# Shaping an antibody against a copper amine oxidase N-terminal domain

A tyrosine stands on a strand of this target, with a run of hydrophobic residues and a glutamate just before it in the chain and a lysine-bearing stretch folded nearby. The target is a copper amine oxidase N-terminal domain-containing protein from Paenibacillus, and the binder was an antibody Fv. All structures and binding effects described here were predicted by computation, and none was measured.

Target sequence: MNGNKLSVSSEPLIYQNTNLVPLREIAEGLGATLNYDNNSGTIGVTKGNSKMTLTIGSKIVFYNGSSETVSAAPKVIKGVTYVPAQVFARGLGAGIELDSIITL

Starting design: VH: EVQLVESGGGLVQPGGSLRLSCAASGFTFGNYGVHWVRQAPGKGLEWVASINLKDGSTSYADSVKGRFTISADTSKNTAYLQMNSLRAEDTAVYYCARDEYYYNSRGTPIIGMAYWGQGTLVTVSS VL: DIQMTQSPSSLSASVGDRVTITCRASQSIFSRLAWYQQKPGKAPKLLIYSASTLQSGVPSRFSGSRSGTDFTLTISSLQPEDFATYYCQQSFILDHPTFGQGTKVEIK

Predicted structure:
């Protein structure tokens, strides 16, 4: 469990009643690497043996061969890829606290 | 030059209906949010409704939900506010405003409602 | 909904005065707050977004700051064209924006 403060240039927001957070800065802050496939709009996020796959515009998120339907699809909003904060707990085993700051 | 022009305001009796238009020019409809914001005489700004022009999703203030419908016709670069079951408390100047819900890779988004029309007055009175 | 509470509701000031207006959010909105100026008979004009970033074309005498859920608009030296009503607006809930009730700045 990290518990560290994360300084991001893109703050969280709510859209369609869902907390959305910046994918790249949080994933990289957790030590993950990202692989974007522009043809499919798919983003692979890998940390050790943990993998998750997100698709812009799809509510289906894959985790090492299983899937979950999330409350809002990953989106590009104002130049930033946003994802539901919930994907990090299942995909990377990381709780995200959203208050006045982002705590990993 | 980005412009938003509201029209369709006027005098209407309680229980009546009115449709406002927000004609846009100087930008391509489709990657923005459009908001209706109203201001009763001598009062502050009140958000009324929003539409995401890319996917058509809408949201409404509780005070108008079920009575007002926001819509858009992208072929005419125009958003609309259909107002039904009008009440005296709906009397206001109605503004439309643009916000960027989405950013594509080809532009720099403006954060906040940077573009406003000049408003159209709706008076609900017997 | 996120309630935005402005204070004061009105103030009187002279040209050259430093003016401070505050806005408090009912919950955390991070820095997702905008400030608007409105003159009588005119549409609102965006001054500041993201709590402290000046919109293009806005004079540098305007500034914004944040401390937790408290936000401040400051006019360092009030000019004749600055007599107006000022509104804050949270942009944290992107599809449900809410405004403060406004602060009227009047000539003394």
């Amino acid at each position: 469990m990290n518990g560290n403060k994360l300084s991001v240039s893109s703050e969280p927001l709510i859209y369609q009643n869902t907390n959305l957070v910046p994918l790249r800065e949080i994933a990289e802050g957790l030590g993950a690497t990202l692989n974007y496939d522009n043809n499919s709009g798919t983003i692979g996020v890998t940390k050790g043996n943990s993998k998750m796959t997100l698709t812009i515009g799809s509510k289906i998120v894959f985790y090492n061969g299983s899937s979950e339907t999330v409350s809002a699809a990953p989106k590009v909003i104002k130049g930033v890829t946003y994802v539901p904060a919930q994907v990090f707990a299942r995909g990377l085993g990381a709780g995200i606290e959203l208050d006045s700051i982002i705590t990993l | 030059e980005v412009q938003l022009v509201e029209s369709g305001g006027g005098l209407v009796q309680p229980g009546g209906s009115l449709r406002l238009s927000c004609a846009a020019s100087g930008f391509t409809f489709g990657n923005y949010g459009v908001h209706w914001v109203r201001q009763a005489p001598g009062k502050g700004l009140e958000w009324v409704a929003s539409i995401n022009l890319k996917d058509g999703s809408t949201s409404y203030a509780d005070s108008v939900k079920g009575r007002f419908t926001i819509s858009a016709d992208t072929s005419k670069n125009t958003a609309y506010l259909q107002m039904n079951s009008l009440r005296a408390e709906d009397t206001a100047v109605y503004y439309c405003a643009r916000d960027e819900y989405y950013y594509n890779s080809r532009g720099t988004p403006i954060i906040g409602m940077a573009y406003w029309g000049q408003g159209t007055l709706v008076t609900v009175s017997s | 909904d996120i309630q935005m509470t402005q204070s004061p509701s009105s103030l009187s000031a002279s040209v050259g005065d430093r003016v401070t207006i505050t806005c408090r959010a009912s919950q955390s909105i991070f820095s997702r707050l905008a400030w608007y100026q409105q003159k009588p008979g005119k549409a609102p004009k965006l001054l500041i977004y993201s709590a402290s970033t000046l919109q293009s074309g806005v004079p540098s005498r305007f500034s914004g700051s944040r401390s937790g859920t408290d936000f401040t608009l400051t006019i360092s030296s009030l000019q004749p064209e600055d007599f107006a009503t000022y509104y804050c607006q949270q942009s944290f809930i992107l599809d449900h924006p809410t405004f403060g009730q406004g602060t009227k700045v009047e000539i003394k």

Residues are numbered sequentially along each chain, without an antibody numbering scheme.

In the starting model, the light chain lay along target residues Glu11 to Gln16. Its CDR-L1 loop surrounded Glu11 and Pro12, while CDR-L3 formed backbone hydrogen bonds with Ile14. The heavy chain hydrogen-bonded to the target's Tyr15 through CDR-H2 and rested against Tyr15, Lys75 and Lys78 through CDR-H3. Each round applied one or more swaps to the running best, initially this design.

## Round 1: light-chain Leu94Ile

Light-chain Leu94Ile ranked about level with the running best and was not kept. In CDR-L3, leucine had packed against target Tyr15 and made a backbone hydrogen bond with Ile14. Isoleucine preserved both and also touched Leu13. The two side chains are equally large and similarly hydrophobic, which probably explains why either served.

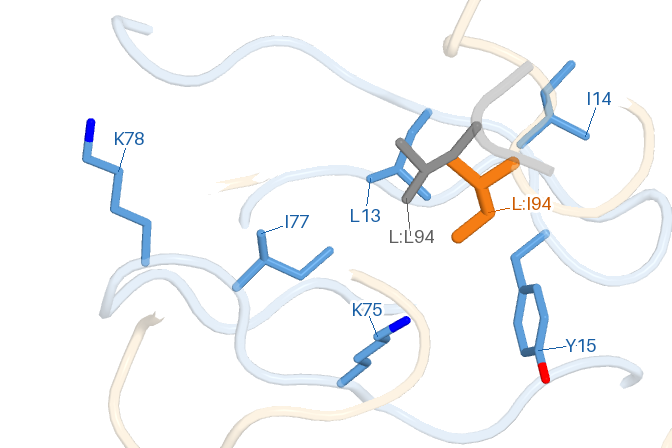
Light-chain Leu94Ile near target Leu13, Ile14 and Tyr15, with the old side chain gray, the new one orange and target residues blue. In every panel, a dashed line is a polar contact in that particular model; the description keeps to bonds found in a majority of the models.

## Round 2: heavy-chain Tyr103Val/light-chain Asp95Asn

Heavy-chain Tyr103Val with light-chain Asp95Asn ranked far lower and was discarded. Tyr103, in CDR-H3, had leaned on target Lys78. Asp95, in CDR-L3, had packed against Tyr15 and hydrogen-bonded to the backbone of Gln16. Asparagine keeps aspartate's shape but loses its charge, so it may have been a weaker partner for that backbone. The variant could not be placed reliably on the target, however, and either swap could have been responsible.

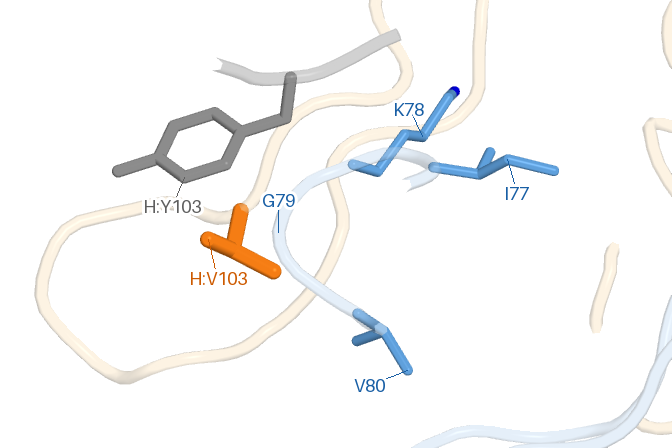
Heavy-chain Tyr103Val, overlaid on the earlier pose beside target Ile77, Lys78 and Val80.

## Round 3: light-chain Phe30Arg/Ile93Trp/Asp95Leu

The light-chain combination Phe30Arg/Ile93Trp/Asp95Leu was expected to hurt binding badly. Phe30, in CDR-L1, had covered target Glu11, Pro12 and Leu98, and Ile93 had touched Ile14. The swaps put a charge on a partly hydrophobic patch, added bulk beside the target strand and removed the side chain that bonded to Gln16. No dependable binding arrangement emerged to distinguish these possible causes.

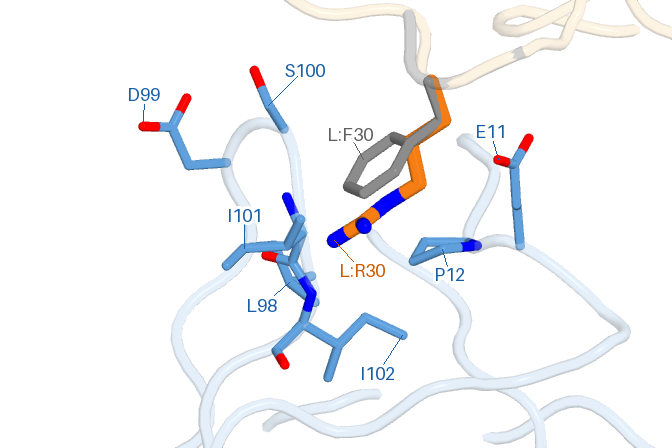
Light-chain Phe30Arg on the earlier pose, near target Glu11, Pro12 and Leu98.

## Round 4: heavy-chain Tyr103Lys

Heavy-chain Tyr103Lys made little difference to the ranking, so the running best stood. Tyrosine had packed against target Lys78, whereas lysine found no lasting contact. The aromatic ring therefore seemed dispensable. This also cast more suspicion on Asp95Asn in round 2, although valine and lysine need not behave alike.

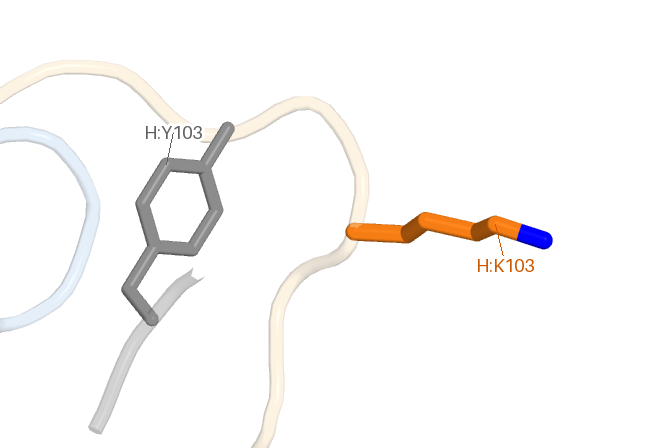
Heavy-chain Tyr103Lys, with the old binder overlaid on the new pose and no target residue near enough to draw.

## Round 5: heavy-chain Tyr102Lys/Tyr103Phe/light-chain Phe30Tyr

Combining heavy-chain Tyr102Lys/Tyr103Phe with light-chain Phe30Tyr gave a design that ranked lower and was set aside. The swaps at 103 and 30 only removed or added a hydroxyl on rings that had contacted target Lys78 and the Pro12 patch, respectively. Tyr102Lys was more drastic, placing a positive charge where a ring had rested on target Lys75. Repulsion was plausible, but the modelled complex was too uncertain to show it.

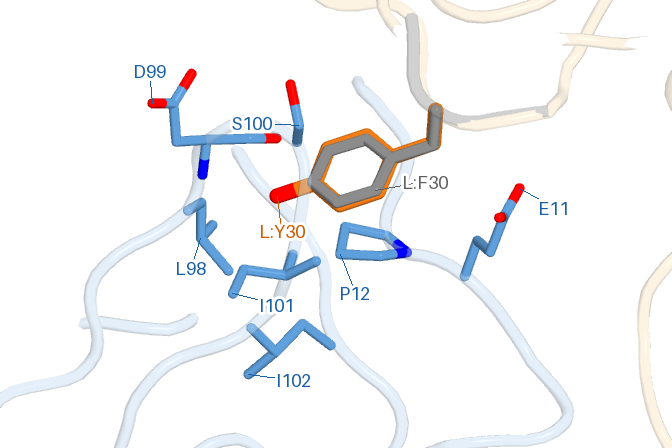
Light-chain Phe30Tyr, superimposed on the earlier pose by target Glu11, Pro12 and Leu98.

## Round 6: heavy-chain Asn52Asp

With heavy-chain Asn52Asp, the ranking stayed essentially unchanged, and the swap was not adopted. Asn52, in CDR-H2, had hydrogen-bonded to target Tyr15. Aspartate retained that bond and added a salt bridge to Lys75, while heavy-chain Asp55 gained a hydrogen bond to Tyr15. The extra contacts brought no clear predicted benefit, perhaps because charged groups pay a price for leaving water.

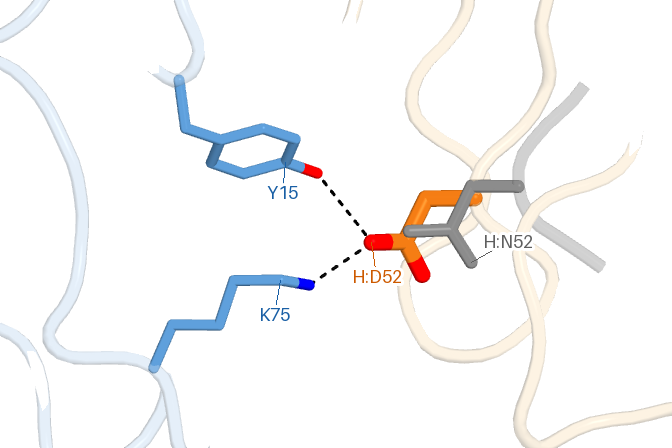
Heavy-chain Asn52Asp with target Tyr15 and Lys75.

## Round 7: light-chain Phe30Lys/Arg32Phe/Asp95Ile

Light-chain Phe30Lys/Arg32Phe/Asp95Ile fell far below the running best in rank. Arg32, in CDR-L1, had hydrogen-bonded to target Tyr82 and to the backbone of Glu11 and Pro12, while packing along Glu11 to Leu13. A phenylalanine side chain cannot make those bonds. The ring over Pro12 and the aspartate beside Gln16 disappeared too, so the failure to find a convincing pose could not be traced to one swap.

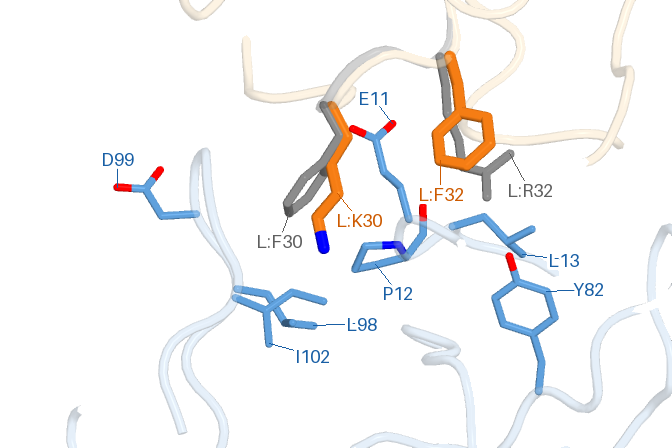
Light-chain Arg32Phe/Phe30Lys on the earlier pose, facing target Glu11, Pro12, Leu13 and Tyr82.

## Round 8: heavy-chain Tyr103Leu/light-chain Ile93Ser

Heavy-chain Tyr103Leu with light-chain Ile93Ser ranked higher and became the running best. Leu103 still packed against target Lys78 and now also formed a backbone-to-backbone hydrogen bond with it. Ser93 touched Ile14, as the larger isoleucine had.

The smaller side chains may have let the loops settle differently, though neither swap was tested alone. There were losses as well: light-chain Arg66 gave up its salt bridge to Glu11, Arg32 its packing on Pro12, and Leu94 its packing on Tyr15.

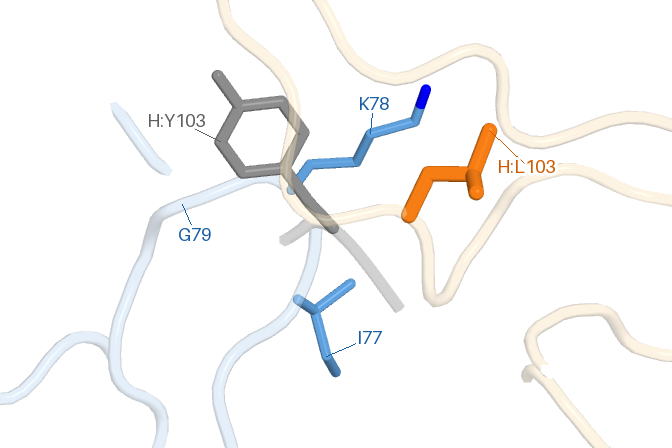
Heavy-chain Tyr103Leu alongside target Ile77, Lys78 and Gly79.

## Round 9: light-chain Phe30Met/Phe92Trp/Ser93Thr

A large drop in rank followed light-chain Phe30Met/Phe92Trp/Ser93Thr. In the running best, Phe92 of CDR-L3 lay across target Pro12, Leu13 and Ile14, with a backbone hydrogen bond to Ile14. Phe30 contacted Glu11, Pro12 and Ile101, and Ser93 contacted Ile14. Tryptophan may have been too bulky at 92, or flexible methionine a poor substitute for the ring at 30. The new contacts could not be determined.

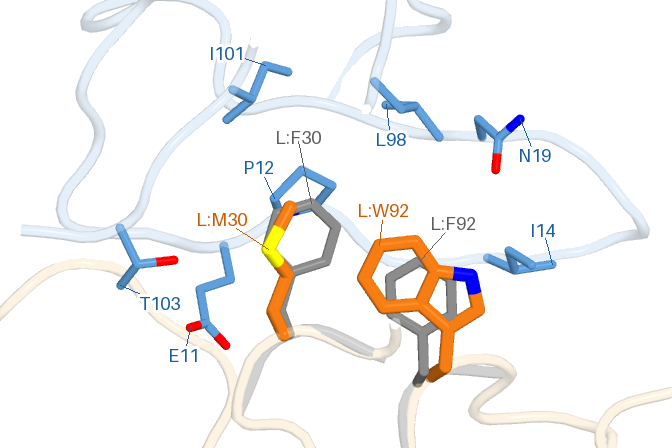
Light-chain Phe92Trp/Phe30Met, overlaid on the earlier pose near target Pro12, Ile14 and Ile101.

## Round 10: heavy-chain Tyr102His/light-chain Phe92Trp

The pairing of heavy-chain Tyr102His and light-chain Phe92Trp was expected to hurt binding severely. Tyr102 had by now been packing against target Tyr15, and histidine offered a smaller, more polar ring. Tryptophan again enlarged the side chain over Pro12 to Ile14, and again the complex was poorly defined. That repetition suggested a size limit at 92, without clearing the histidine.

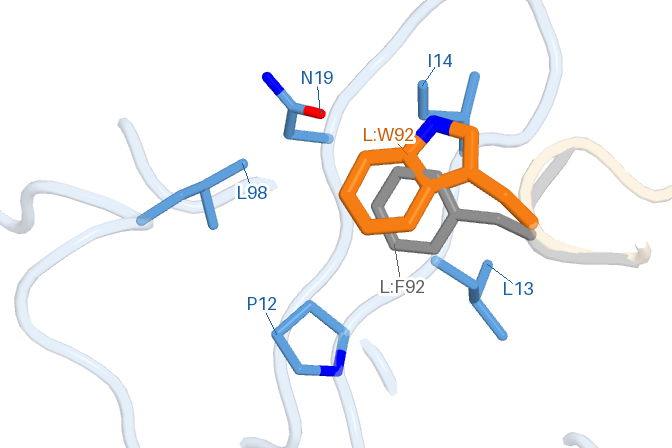
Light-chain Phe92Trp on the earlier pose, beside target Pro12, Leu13 and Ile14.

## Round 11: light-chain Arg32Tyr/Ser93Pro/Leu94Tyr

Light-chain Arg32Tyr/Ser93Pro/Leu94Tyr ranked much lower, leaving the running best in place. Tyrosine at 32 was unlikely to reproduce arginine's bonds to target Glu11, Pro12 and Tyr82. Proline restricted the backbone between the residues bonded to Ile14, and tyrosine at 94 added bulk where leucine had met Leu13 and Ile77. Any of these might have disrupted the fit, and no trustworthy pose was obtained.

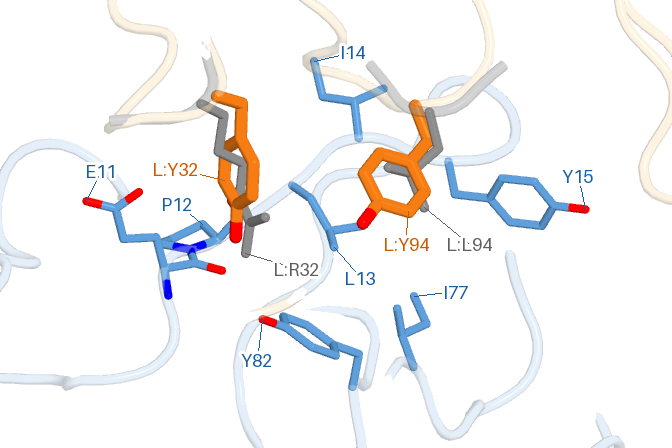
Light-chain Arg32Tyr/Leu94Tyr, superimposed on the earlier pose with target Glu11, Leu13, Ile77 and Tyr82.

## Round 12: light-chain Ser31Tyr/Phe92Leu

Together, light-chain Ser31Tyr/Phe92Leu were expected to hurt a great deal. Ser31, in CDR-L1, had held target Glu11 through both its backbone and its hydroxyl, and tyrosine would carry that hydroxyl much farther out. Leucine at 92 remained hydrophobic but lacked the flat face that had covered Pro12 to Ile14. With the binder's placement uncertain, both explanations remained inferences.

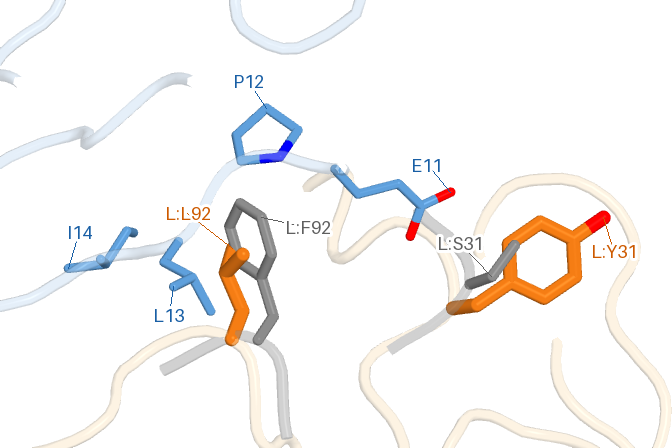
Light-chain Phe92Leu/Ser31Tyr near target Glu11, Pro12, Leu13 and Ile14.

## Round 13: light-chain Phe92Leu/Leu94Ile/Asp95Phe

The design carrying light-chain Phe92Leu/Leu94Ile/Asp95Phe ranked far lower and was dropped. It yielded no reliable model of the complex. Leu94Ile had been neutral in the starting design, making the lost ring over target Pro12 to Ile14 and the lost hydrogen bond to Gln16 the likelier causes. Both larger and smaller replacements for Phe92 had now fared poorly, though always alongside other swaps.

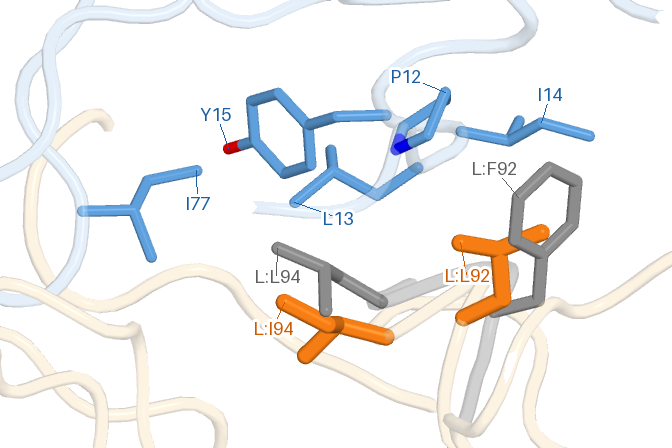
Light-chain Phe92Leu/Leu94Ile on the earlier pose, along target Pro12 to Tyr15 and near Ile77.

## Round 14: heavy-chain Asn52Asp

Applied to the design from round 8, heavy-chain Asn52Asp was expected to help, and it entered the running best. Aspartate kept asparagine's hydrogen bond to target Tyr15, packed against that residue and formed a salt bridge with Lys75. Heavy-chain Tyr102 also gained a hydrogen bond to Lys75, and light-chain Leu94 returned to Tyr15.

The same salt bridge had appeared in round 6 without raising the rank. Its value apparently depended on the surrounding loops, so a neutral swap in one background could be useful in another.

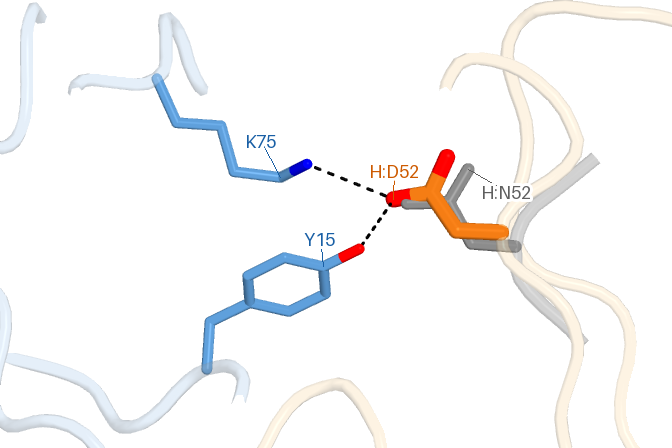
Heavy-chain Asn52Asp beside target Tyr15 and Lys75.

## Round 15: heavy-chain Gly112Val/light-chain Phe30Tyr/Ser91Asn

Heavy-chain Gly112Val with light-chain Phe30Tyr/Ser91Asn ranked higher and was carried forward. Tyr30 packed against target Glu11 and Pro12, just as phenylalanine had. Neither position 112 in CDR-H3 nor position 91 in CDR-L3 touched the target consistently, before or after.

The binder nevertheless shifted. Heavy-chain Thr108 gained hydrogen bonds to the backbone of Ser9 and Glu11 and packed against Glu11. Heavy-chain Asp55 lost a salt bridge to Lys75, and Glu100 and Tyr101 lost backbone hydrogen bonds to Lys78. The swaps at 112 and 91 may have repositioned the loops indirectly, but none of the three could be credited alone. Phe30Tyr had also belonged to the lower-ranked combination in round 5.

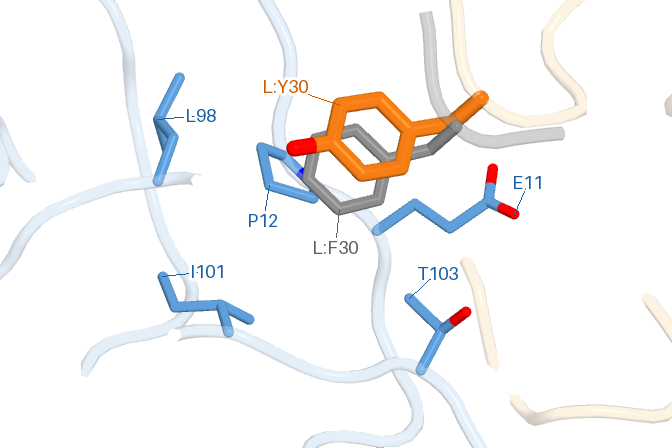
Light-chain Phe30Tyr near target Glu11, Pro12 and Leu98.

## The resulting design

The best design overall carried heavy-chain Asn52Asp/Tyr103Leu/Gly112Val and light-chain Phe30Tyr/Ser91Asn/Ile93Ser. It ranked far higher than the start, and its interface was predicted with confidence.

Final design: VH: EVQLVESGGGLVQPGGSLRLSCAASGFTFGNYGVHWVRQAPGKGLEWVASIDLKDGSTSYADSVKGRFTISADTSKNTAYLQMNSLRAEDTAVYYCARDEYYLNSRGTPIIVMAYWGQGTLVTVSS VL: DIQMTQSPSSLSASVGDRVTITCRASQSIYSRLAWYQQKPGKAPKLLIYSASTLQSGVPSRFSGSRSGTDFTLTISSLQPEDFATYYCQQNFSLDHPTFGQGTKVEIK

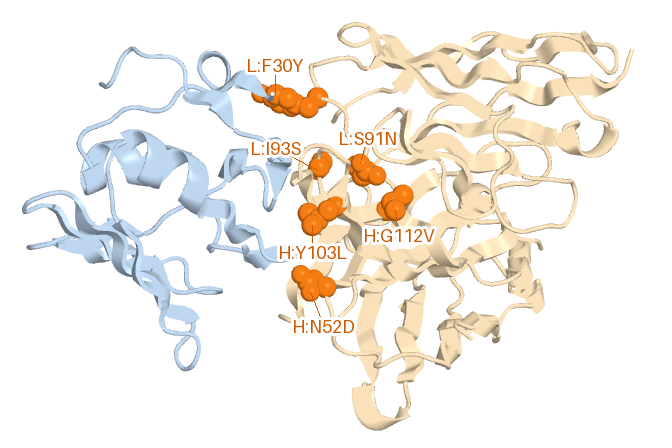
The whole final complex, with the target pale blue, the binder pale orange and side chains that differ from the start shown as orange spheres.

## What this target wants from a binder

The predictions favored a light chain fitted closely to target Glu11 through Gln16. This meant an aromatic ring at 30 over Pro12, serine at 31 for Glu11, and arginine at 32 for the target backbone and Tyr82. In CDR-L3, they favored phenylalanine at 92, a medium hydrophobic residue at 94 and aspartate at 95, with the backbones of 92 and 94 bonded to Ile14. Serine was sufficient at 93.

On the heavy chain, the final model placed an acidic residue at 52 against target Lys75, with polar Asp55 and Ser57 bonded to Tyr15. Heavy-chain Tyr101, Leu103, Pro109 and Ile111 supplied nonpolar surface around target Ile77 and Lys78. Heavy-chain Arg106 to Thr108 engaged the Ser9 to Glu11 loop, including a salt bridge from Arg106 to Glu11.

The predictions argued against replacing light-chain Arg32, Phe92 or Asp95, and less firmly against changing light-chain Ser31 or heavy-chain Tyr102, losing the ring at light-chain 30, or crowding light-chain 93 and 94. These warnings all came from combined swaps, so each position's share remained uncertain. The designs that ranked higher preserved the light chain's hydrogen-bonding core and adjusted the residues around it.